A binder for this site on KDJ88_11830, a UPF0102 protein from Alphaproteobacteria, must handle two kinds of chemistry: greasy tryptophan and leucine side chains that favor burial, and nearby arginines and lysine whose positive charges need water or polar partners.

Target: MTAGNDGGASPDPRRRAAETRGRRAETIAAWWLRLKGYRVLARRFRSGAGEIDLILRCGRTIVFVEVKSRADETEAILAVTPAARRRIARAAELWIARHPALAGLDRRFDVVLAVPGKLPNHLVSVFDSEGRSW

Starting 94-residue minibinder: MEILDIEYYLLEVRKPDDPGKLRLYALARVETDKGVYVFQFEKGKPVRIYRSDDPDGYDLFFNEVKDDPEAEKLLELVKKNPEGRKLIEAVESS

Modelled complex:
Amino acid sequence: MTAGNDGGASPDPRRRAAETRGRRAETIAAWWLRLKGYRVLARRFRSGAGEIDLILRCGRTIVFVEVKSRADETEAILAVTPAARRRIARAAELWIARHPALAGLDRRFDVVLAVPGKLPNHLVSVFDSEGRSW
Amino acid sequence: MEILDIEYYLLEVRKPDDPGKLRLYALARVETDKGVYVFQFEKGKPVRIYRSDDPDGYDLFFNEVKDDPEAEKLLELVKKNPEGRKLIEAVESS
Repeated sequence: MTAGNDGGASPDPRRRAAETRGRRAETIAAWWLRLKGYRVLARRFRSGAGEIDLILRCGRTIVFVEVKSRADETEAILAVTPAARRRIARAAELWIARHPALAGLDRRFDVVLAVPGKLPNHLVSVFDSEGRSW
Repeated sequence: MEILDIEYYLLEVRKPDDPGKLRLYALARVETDKGVYVFQFEKGKPVRIYRSDDPDGYDLFFNEVKDDPEAEKLLELVKKNPEGRKLIEAVESS
């Protein structure tokens, strides 16, 4: 997680700034979703199939969330390419396999846009688990 | 305690099962050399104060704090800051 476009005067300031922005976005997203009644189950789950930024529970639904630090909904949706969707869905399957008590819950894949200084935006159910799609 | 950064956020919350009820929260995230504090403001309620020792911003384990004199000093600075005051007033007037 080393993306940044700011210049800096000290060693490695662009990398540090980008890491900080990414972690702040995830923090704000998690905080906001918790206020909305979601329960945070995991953050930054990594697997051989891919990574998931946040995993939460809302009622009887496990919600897998990708956090984007950009304001444009269309750009955020387009950035979740078909290949990325498959990787995220596979990672979600791996996570659920590790938590069999939750296997009976519904699954949902969301995107949160969290940019400092702007109201966060929650795009609910951006794609499905591909359990029935080809 | 040295303040390294302060960020302010306004959050609109609608629960999925009650989408007609809008709740506003204001957050002040205060990064210090001894940890990160978050002050959460909600209309008609006392401020809630949270702290994490995680300098990398992984806030999975923020804990609500009580009787923390340093946190109270930071709270006063947030309330006097023009941007902090504006957001707190927006929440209270919502």

Every structure and binding outcome here is computed, not measured. Each variant is built from the best design so far, the incumbent, and its swaps are kept only where stated. Swapped residues are always the binder's, and the partners they touch are the target's.

## Position 7

The first swap, Glu7 to Gln, neutralizes a first-strand residue that forms a salt bridge with target Arg24. Carrying it, the binder is predicted to be severely impaired relative to the incumbent. No reliable pose emerges, suggesting that the charge pair matters in this design.

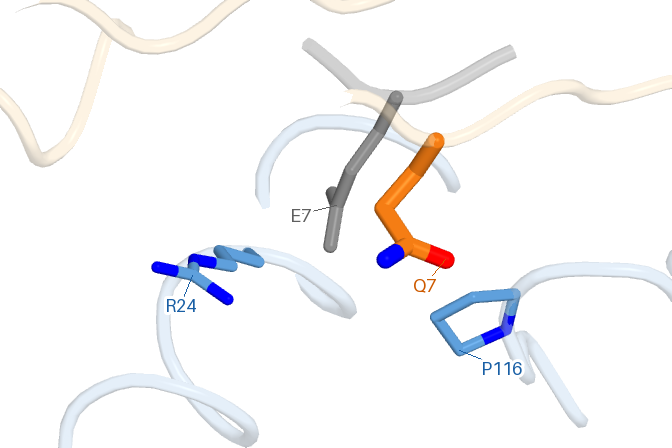
Glu7 to Gln is shown with target Arg24 and Pro116, with the old side chain gray, the new one orange and target residues blue. In every panel, a dashed line is a polar contact in that particular model; some don't hold up in repeat predictions, and the text doesn't count them.

## Position 13

Val13 to Trp enlarges a first-strand residue resting against target Leu35 and Lys36. Versus the incumbent, the variant is predicted to bind far worse. Its placement is uncertain, but the indole may be too bulky here.

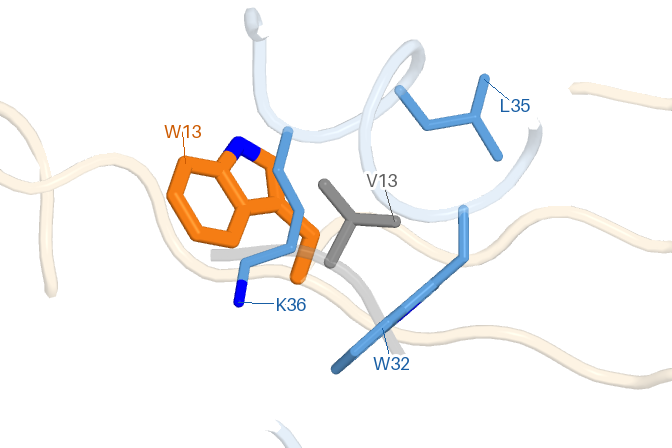
Val13 to Trp is shown with target Trp32, Leu35 and Lys36.

## Position 13 again

Val13 to Asp puts an acid beside the same Leu35 and Lys36. The computed effect is strongly unfavorable, again without a trustworthy pose. Together, the two swaps suggest a need for a compact, nonpolar side chain despite the nearby lysine.

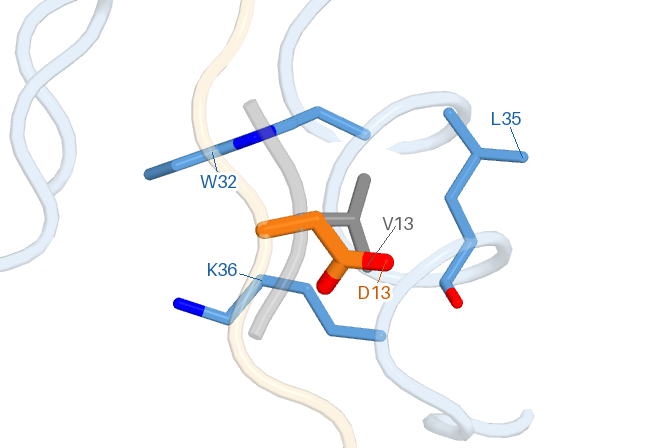
Val13 to Asp is shown with target Trp32, Leu35 and Lys36.

## Positions 14 and 58

Two loop swaps come together: Arg14 to Glu and Tyr58 to Gln. Arg14 grazes target Lys36, while Tyr58 lies against Arg23 and Arg44, hydrogen bonding to the latter. The pair is expected to leave a much weaker binder. Glu14 still grazes Lys36, Gln58 only brushes Arg43 and Arg44, and the pose shifts, parting binder Asp56 from target Arg23. Losing the tyrosine is a plausible cause, though it is not isolated.

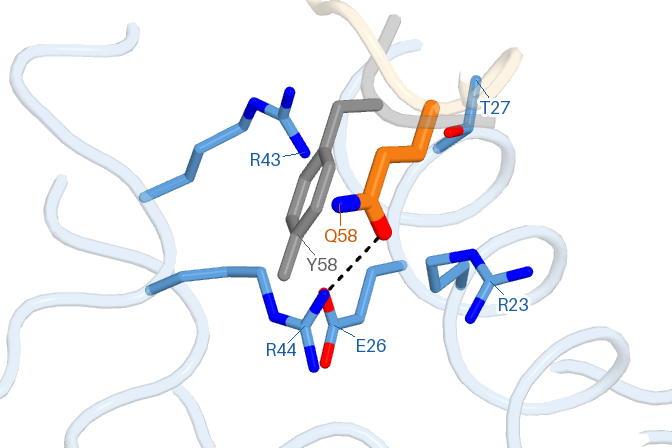
Tyr58 to Gln is shown with target Arg23, Glu26, Thr27, Arg43 and Arg44.

## Position 60

Leu60 to Lys changes a loop residue leaning on target Arg43. With it, modelled binding is impaired. Lysine scarcely reaches the arginine, probably because their positive charges repel.

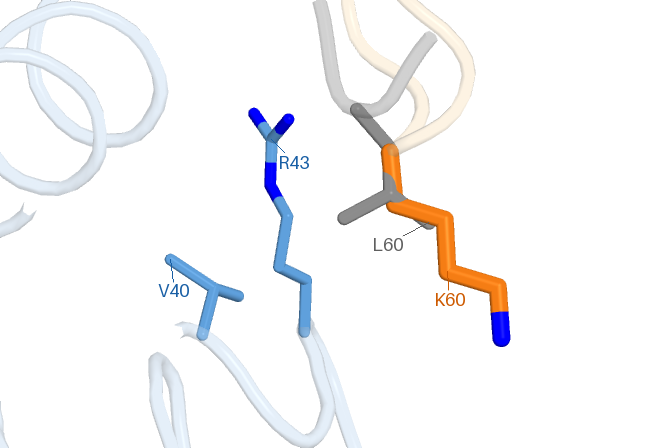
Leu60 to Lys is shown with target Val40 and Arg43.

## Position 59

Asp59 to Ala trims a loop residue in faint contact with target Thr27 and Arg43. The variant is predicted to bind worse than the incumbent. Ala59 gains a backbone hydrogen bond to target Arg34, but this may not repay the loss of negative charge near arginines.

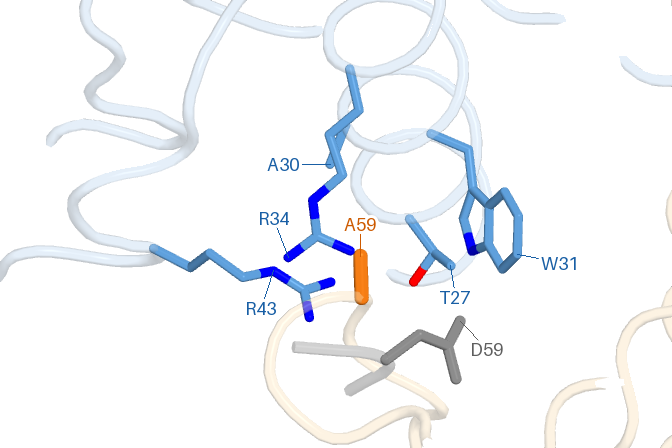
Asp59 to Ala is shown with target Thr27, Ala30, Trp31, Arg34 and Arg43.

## Positions 25 and 58

Tyr25 to Phe removes a hydroxyl from a second-strand residue touching target Leu35, while Tyr58 to Gln removes the ring beside Arg23 and Arg44. The computed effect is strongly unfavorable, and no dependable pose results. Suspicion falls on the recurring Gln58, but neither swap is tested alone.

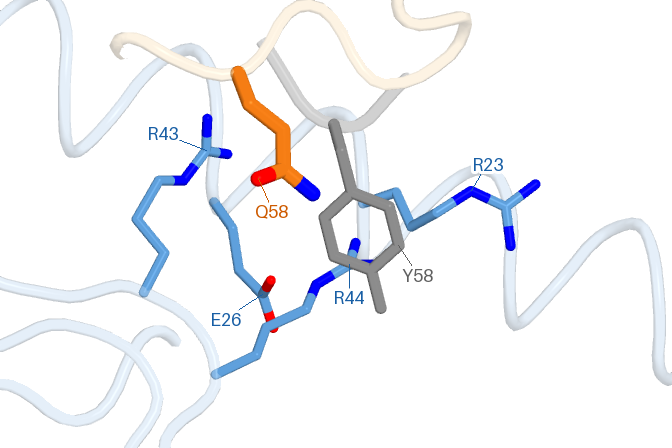
Tyr58 to Gln is shown with target Arg23, Glu26, Arg43 and Arg44.

## Position 58

Tyr58 to Glu replaces that same arginine-contacting ring with an acid. The swap is expected to leave about as good a binder. Glu58 makes a salt bridge with target Arg23 and a backbone hydrogen bond to Arg43. Charge pairing apparently compensates for the ring, which neutral glutamine may be unable to do.

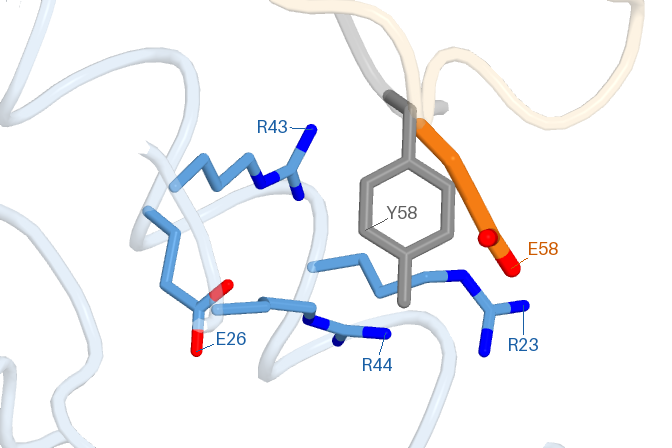
Tyr58 to Glu is shown with target Arg23, Glu26, Arg43 and Arg44.

## Position 62

Phe62 to Asp removes a fifth-strand ring that touches target Trp31. Predicted binding is essentially unchanged. Asp62 finds no lasting partner, and binder Tyr58 loses its Arg23 contact and Arg44 hydrogen bond. The contacts do not explain this tolerance.

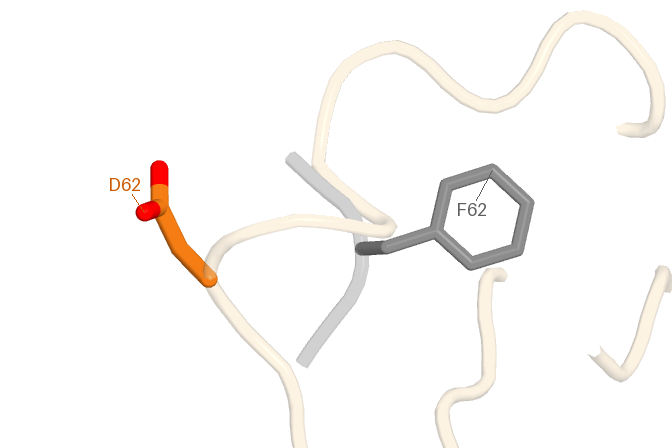
Phe62 to Asp is shown with the old binder laid onto the new pose and no target residue close enough to draw.

## Positions 29 and 61

Arg29 to Trp changes a second-strand residue pressed against the like-charged target Arg24, and Phe61 to Glu changes a loop residue with no consistent partner. The variant is predicted to bind better and becomes the incumbent, with both swaps kept. Trp29 covers target Arg24, Thr27 and Ile28, while Glu61 forms salt bridges with Arg34 and Arg43. Relieved repulsion, broader packing and new charge pairs could all contribute.

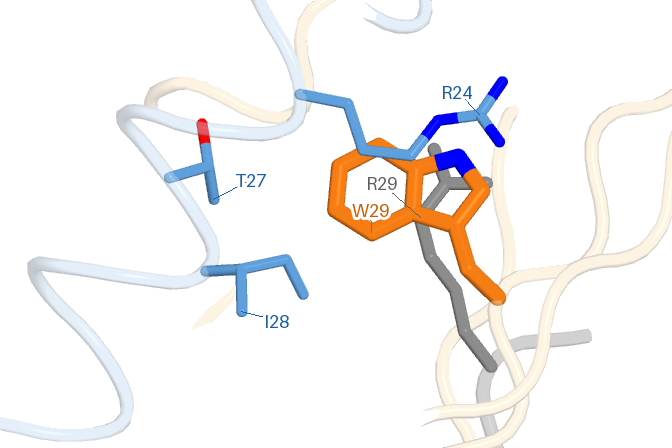
Arg29 to Trp is shown with target Arg24, Thr27 and Ile28.

## Position 12

Glu12 to Arg reverses the charge of a first-strand residue that touches target Leu119 and makes a backbone hydrogen bond to Trp32. The computed effect is roughly null. Both contacts persist, presumably because neither requires a particular charge. Binder Glu7 loses its salt bridge to target Arg24, so that pair may matter less in this incumbent.

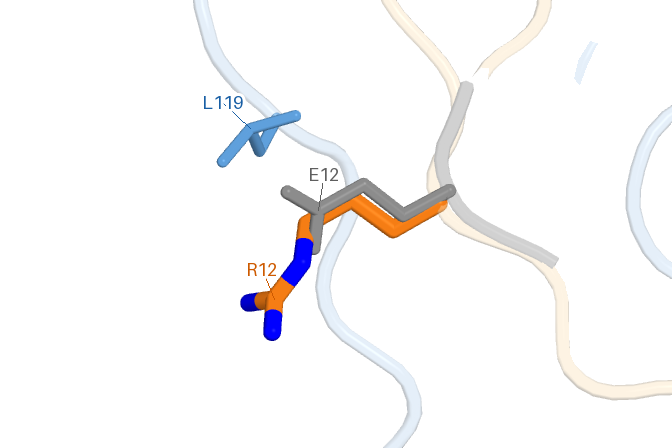
Glu12 to Arg is shown with target Leu119.

## Positions 10 and 31

Leu10 to Met alters a first-strand contact with target Leu119, and Glu31 to Gln neutralizes a second-strand salt-bridge partner of Arg24. Together they are expected to leave a comparable binder. Met10 still meets Leu119 and Gln31 hydrogen bonds to Arg24, so each seems to preserve its predecessor's role.

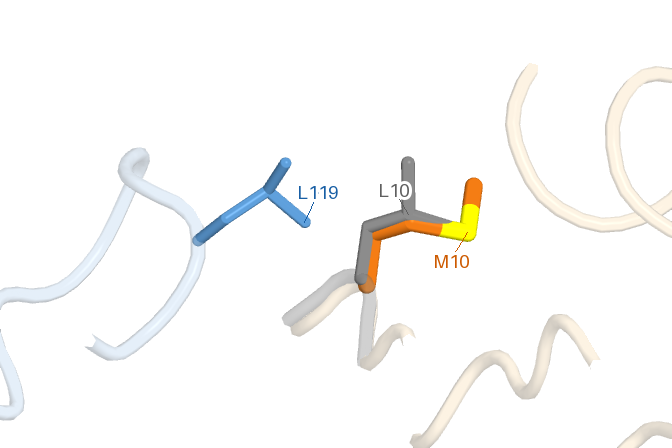
Leu10 to Met is shown with target Leu119.

## Position 27

Leu27 to Phe enlarges a second-strand residue seated on target Trp31. Carrying it, the binder is predicted to be greatly impaired. Phe27 touches both Trp31 and Leu35, so the contacts alone do not explain the drop; the rigid ring may fit poorly in a snug space.

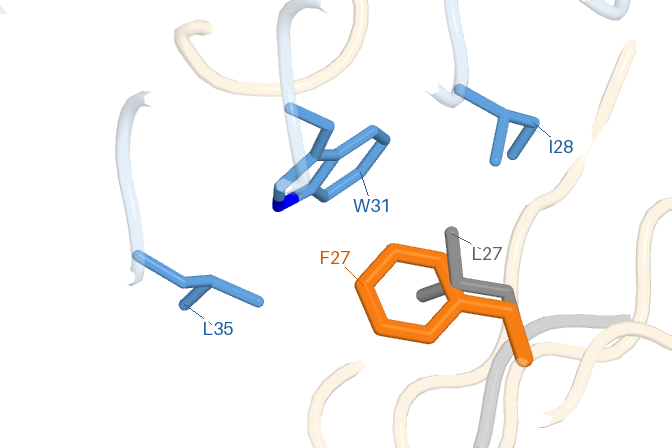
Leu27 to Phe is shown with target Ile28, Trp31 and Leu35.

## Position 29

Trp29 to Tyr shrinks the aromatic group covering target Arg24, Thr27 and Ile28. Versus the incumbent, the variant is modelled to bind about equally well, and Trp29 stays. Tyrosine gives up Ile28 but retains Arg24 and Thr27, suggesting that a smaller uncharged ring suffices.

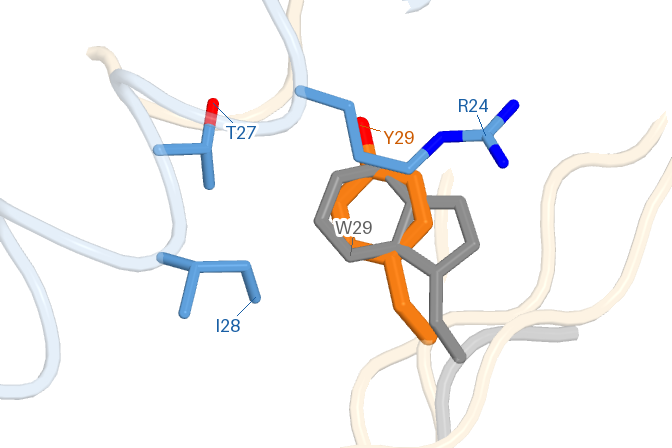
Trp29 to Tyr is shown with target Arg24, Thr27 and Ile28.

## Positions 15 and 40

Lys15 to Thr changes a loop residue skimming target Leu35 and Lys36, while Gln40 to Arg replaces a third-strand hydrogen-bond partner of Trp31. The computed effect is strongly unfavorable, with no credible pose. A long, charged side chain may be hard to accommodate beside Trp31, but either swap could be responsible.

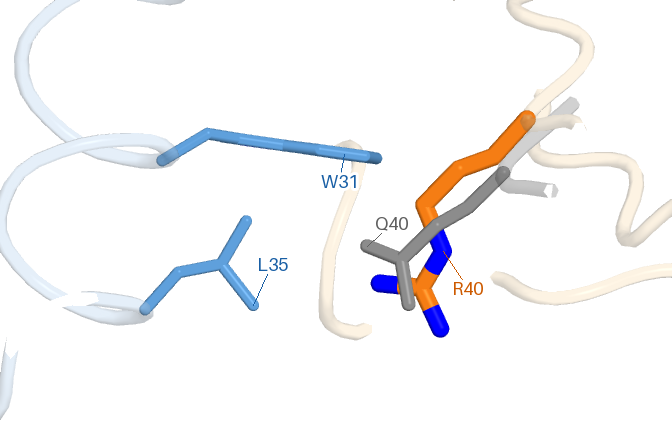
Gln40 to Arg is shown with target Trp31 and Leu35.

## Position 16

Pro16 to Leu changes a loop residue that hardly reaches target Lys36. The swap is expected to make a stronger binder, and this variant becomes the incumbent. Leu16 forms a backbone-to-backbone hydrogen bond with Lys36 and nestles against Gly37, Tyr38 and Cys58, while binder Lys15 gains a hydrogen bond to the backbone of target Leu35. Unlike proline, leucine has a backbone NH and a flexible greasy side chain, which probably help the loop settle.

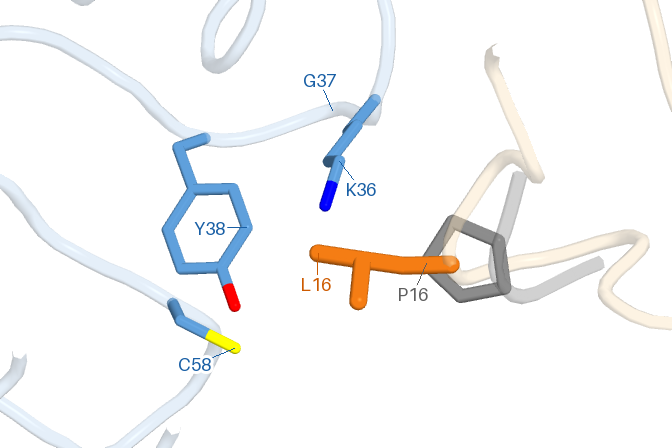
Pro16 to Leu is shown with target Lys36, Gly37, Tyr38 and Cys58.

## Positions 11 and 16

Leu11 to Pro alters a first-strand residue touching target Trp32 and Pro120, and Leu16 to Phe enlarges the contact with Gly37, Tyr38 and Cys58. With both, predicted binding is severely impaired. Phe16 keeps the backbone bond to Lys36 and trades Tyr38 for Gly59. Pro11 instead meets Leu35 and Leu119, while binder Leu10 and Glu12 lose their target contacts. Proline probably distorts the strand, though Phe16 may share the blame.

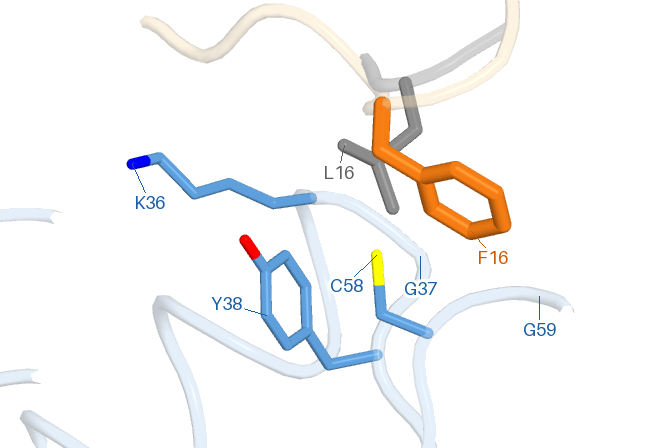
Leu16 to Phe is shown with target Lys36, Gly37, Tyr38, Cys58 and Gly59.

## Position 55

Pro55 to Glu changes a loop residue without a stable target contact. The variant is predicted to bind about as well as the incumbent. Binder Leu60 gains a backbone hydrogen bond to target Arg43, but Glu55 finds no steady partner, which may explain the indifference.

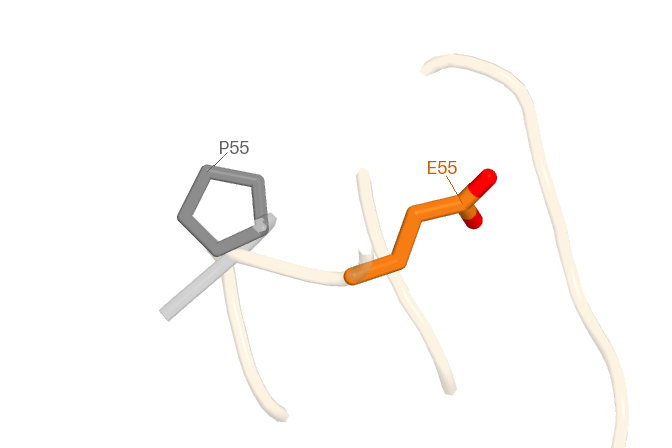
Pro55 to Glu is shown with no target residue near enough to draw.

## What this target wants

The best design overall carries Arg29 to Trp, Phe61 to Glu and Pro16 to Leu. It is predicted to bind far better than the start, with a confidently modelled interface.

Final design: MEILDIEYYLLEVRKLDDPGKLRLYALAWVETDKGVYVFQFEKGKPVRIYRSDDPDGYDLEFNEVKDDPEAEKLLELVKKNPEGRKLIEAVESS

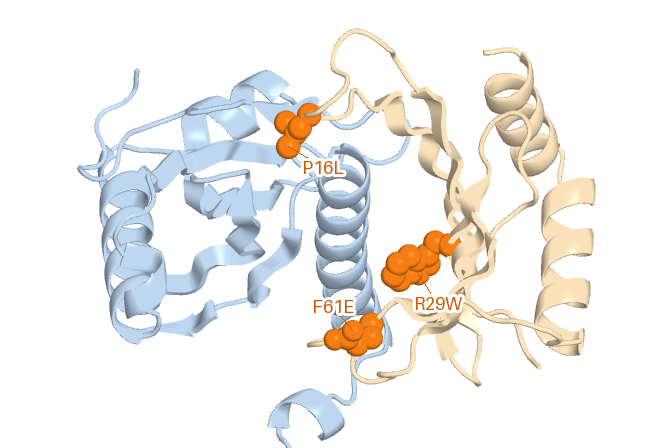
The final complex is shown with the target pale blue, the binder pale orange and side chains differing from the start as orange spheres.

The predictions favor a closely fitted, largely nonpolar sheet over target Trp31, Trp32 and Leu35, with compact Val13 and Leu27 alongside Leu11 and Tyr25, and Gln40 supplying a hydrogen bond. They disfavor extra bulk at binder positions 13 and 27, and an acid at 13. Proline at 11 and arginine at 40 are suspect, though seen only in paired swaps. Beside the sheet, they favor leucine at 16, which offers both backbone bonding and packing.

Around target Arg24, the predictions favor acidic or polar partners, with an uncharged aromatic at binder position 29, introduced together with an acid at 61 that reaches target Arg34 and Arg43. Glu7 is best left acidic, while position 31 appears to accept glutamine. In the binder loop facing the other arginines, they favor tyrosine or glutamate at 58, keeping aspartate at 59, and avoiding positive charge at 60.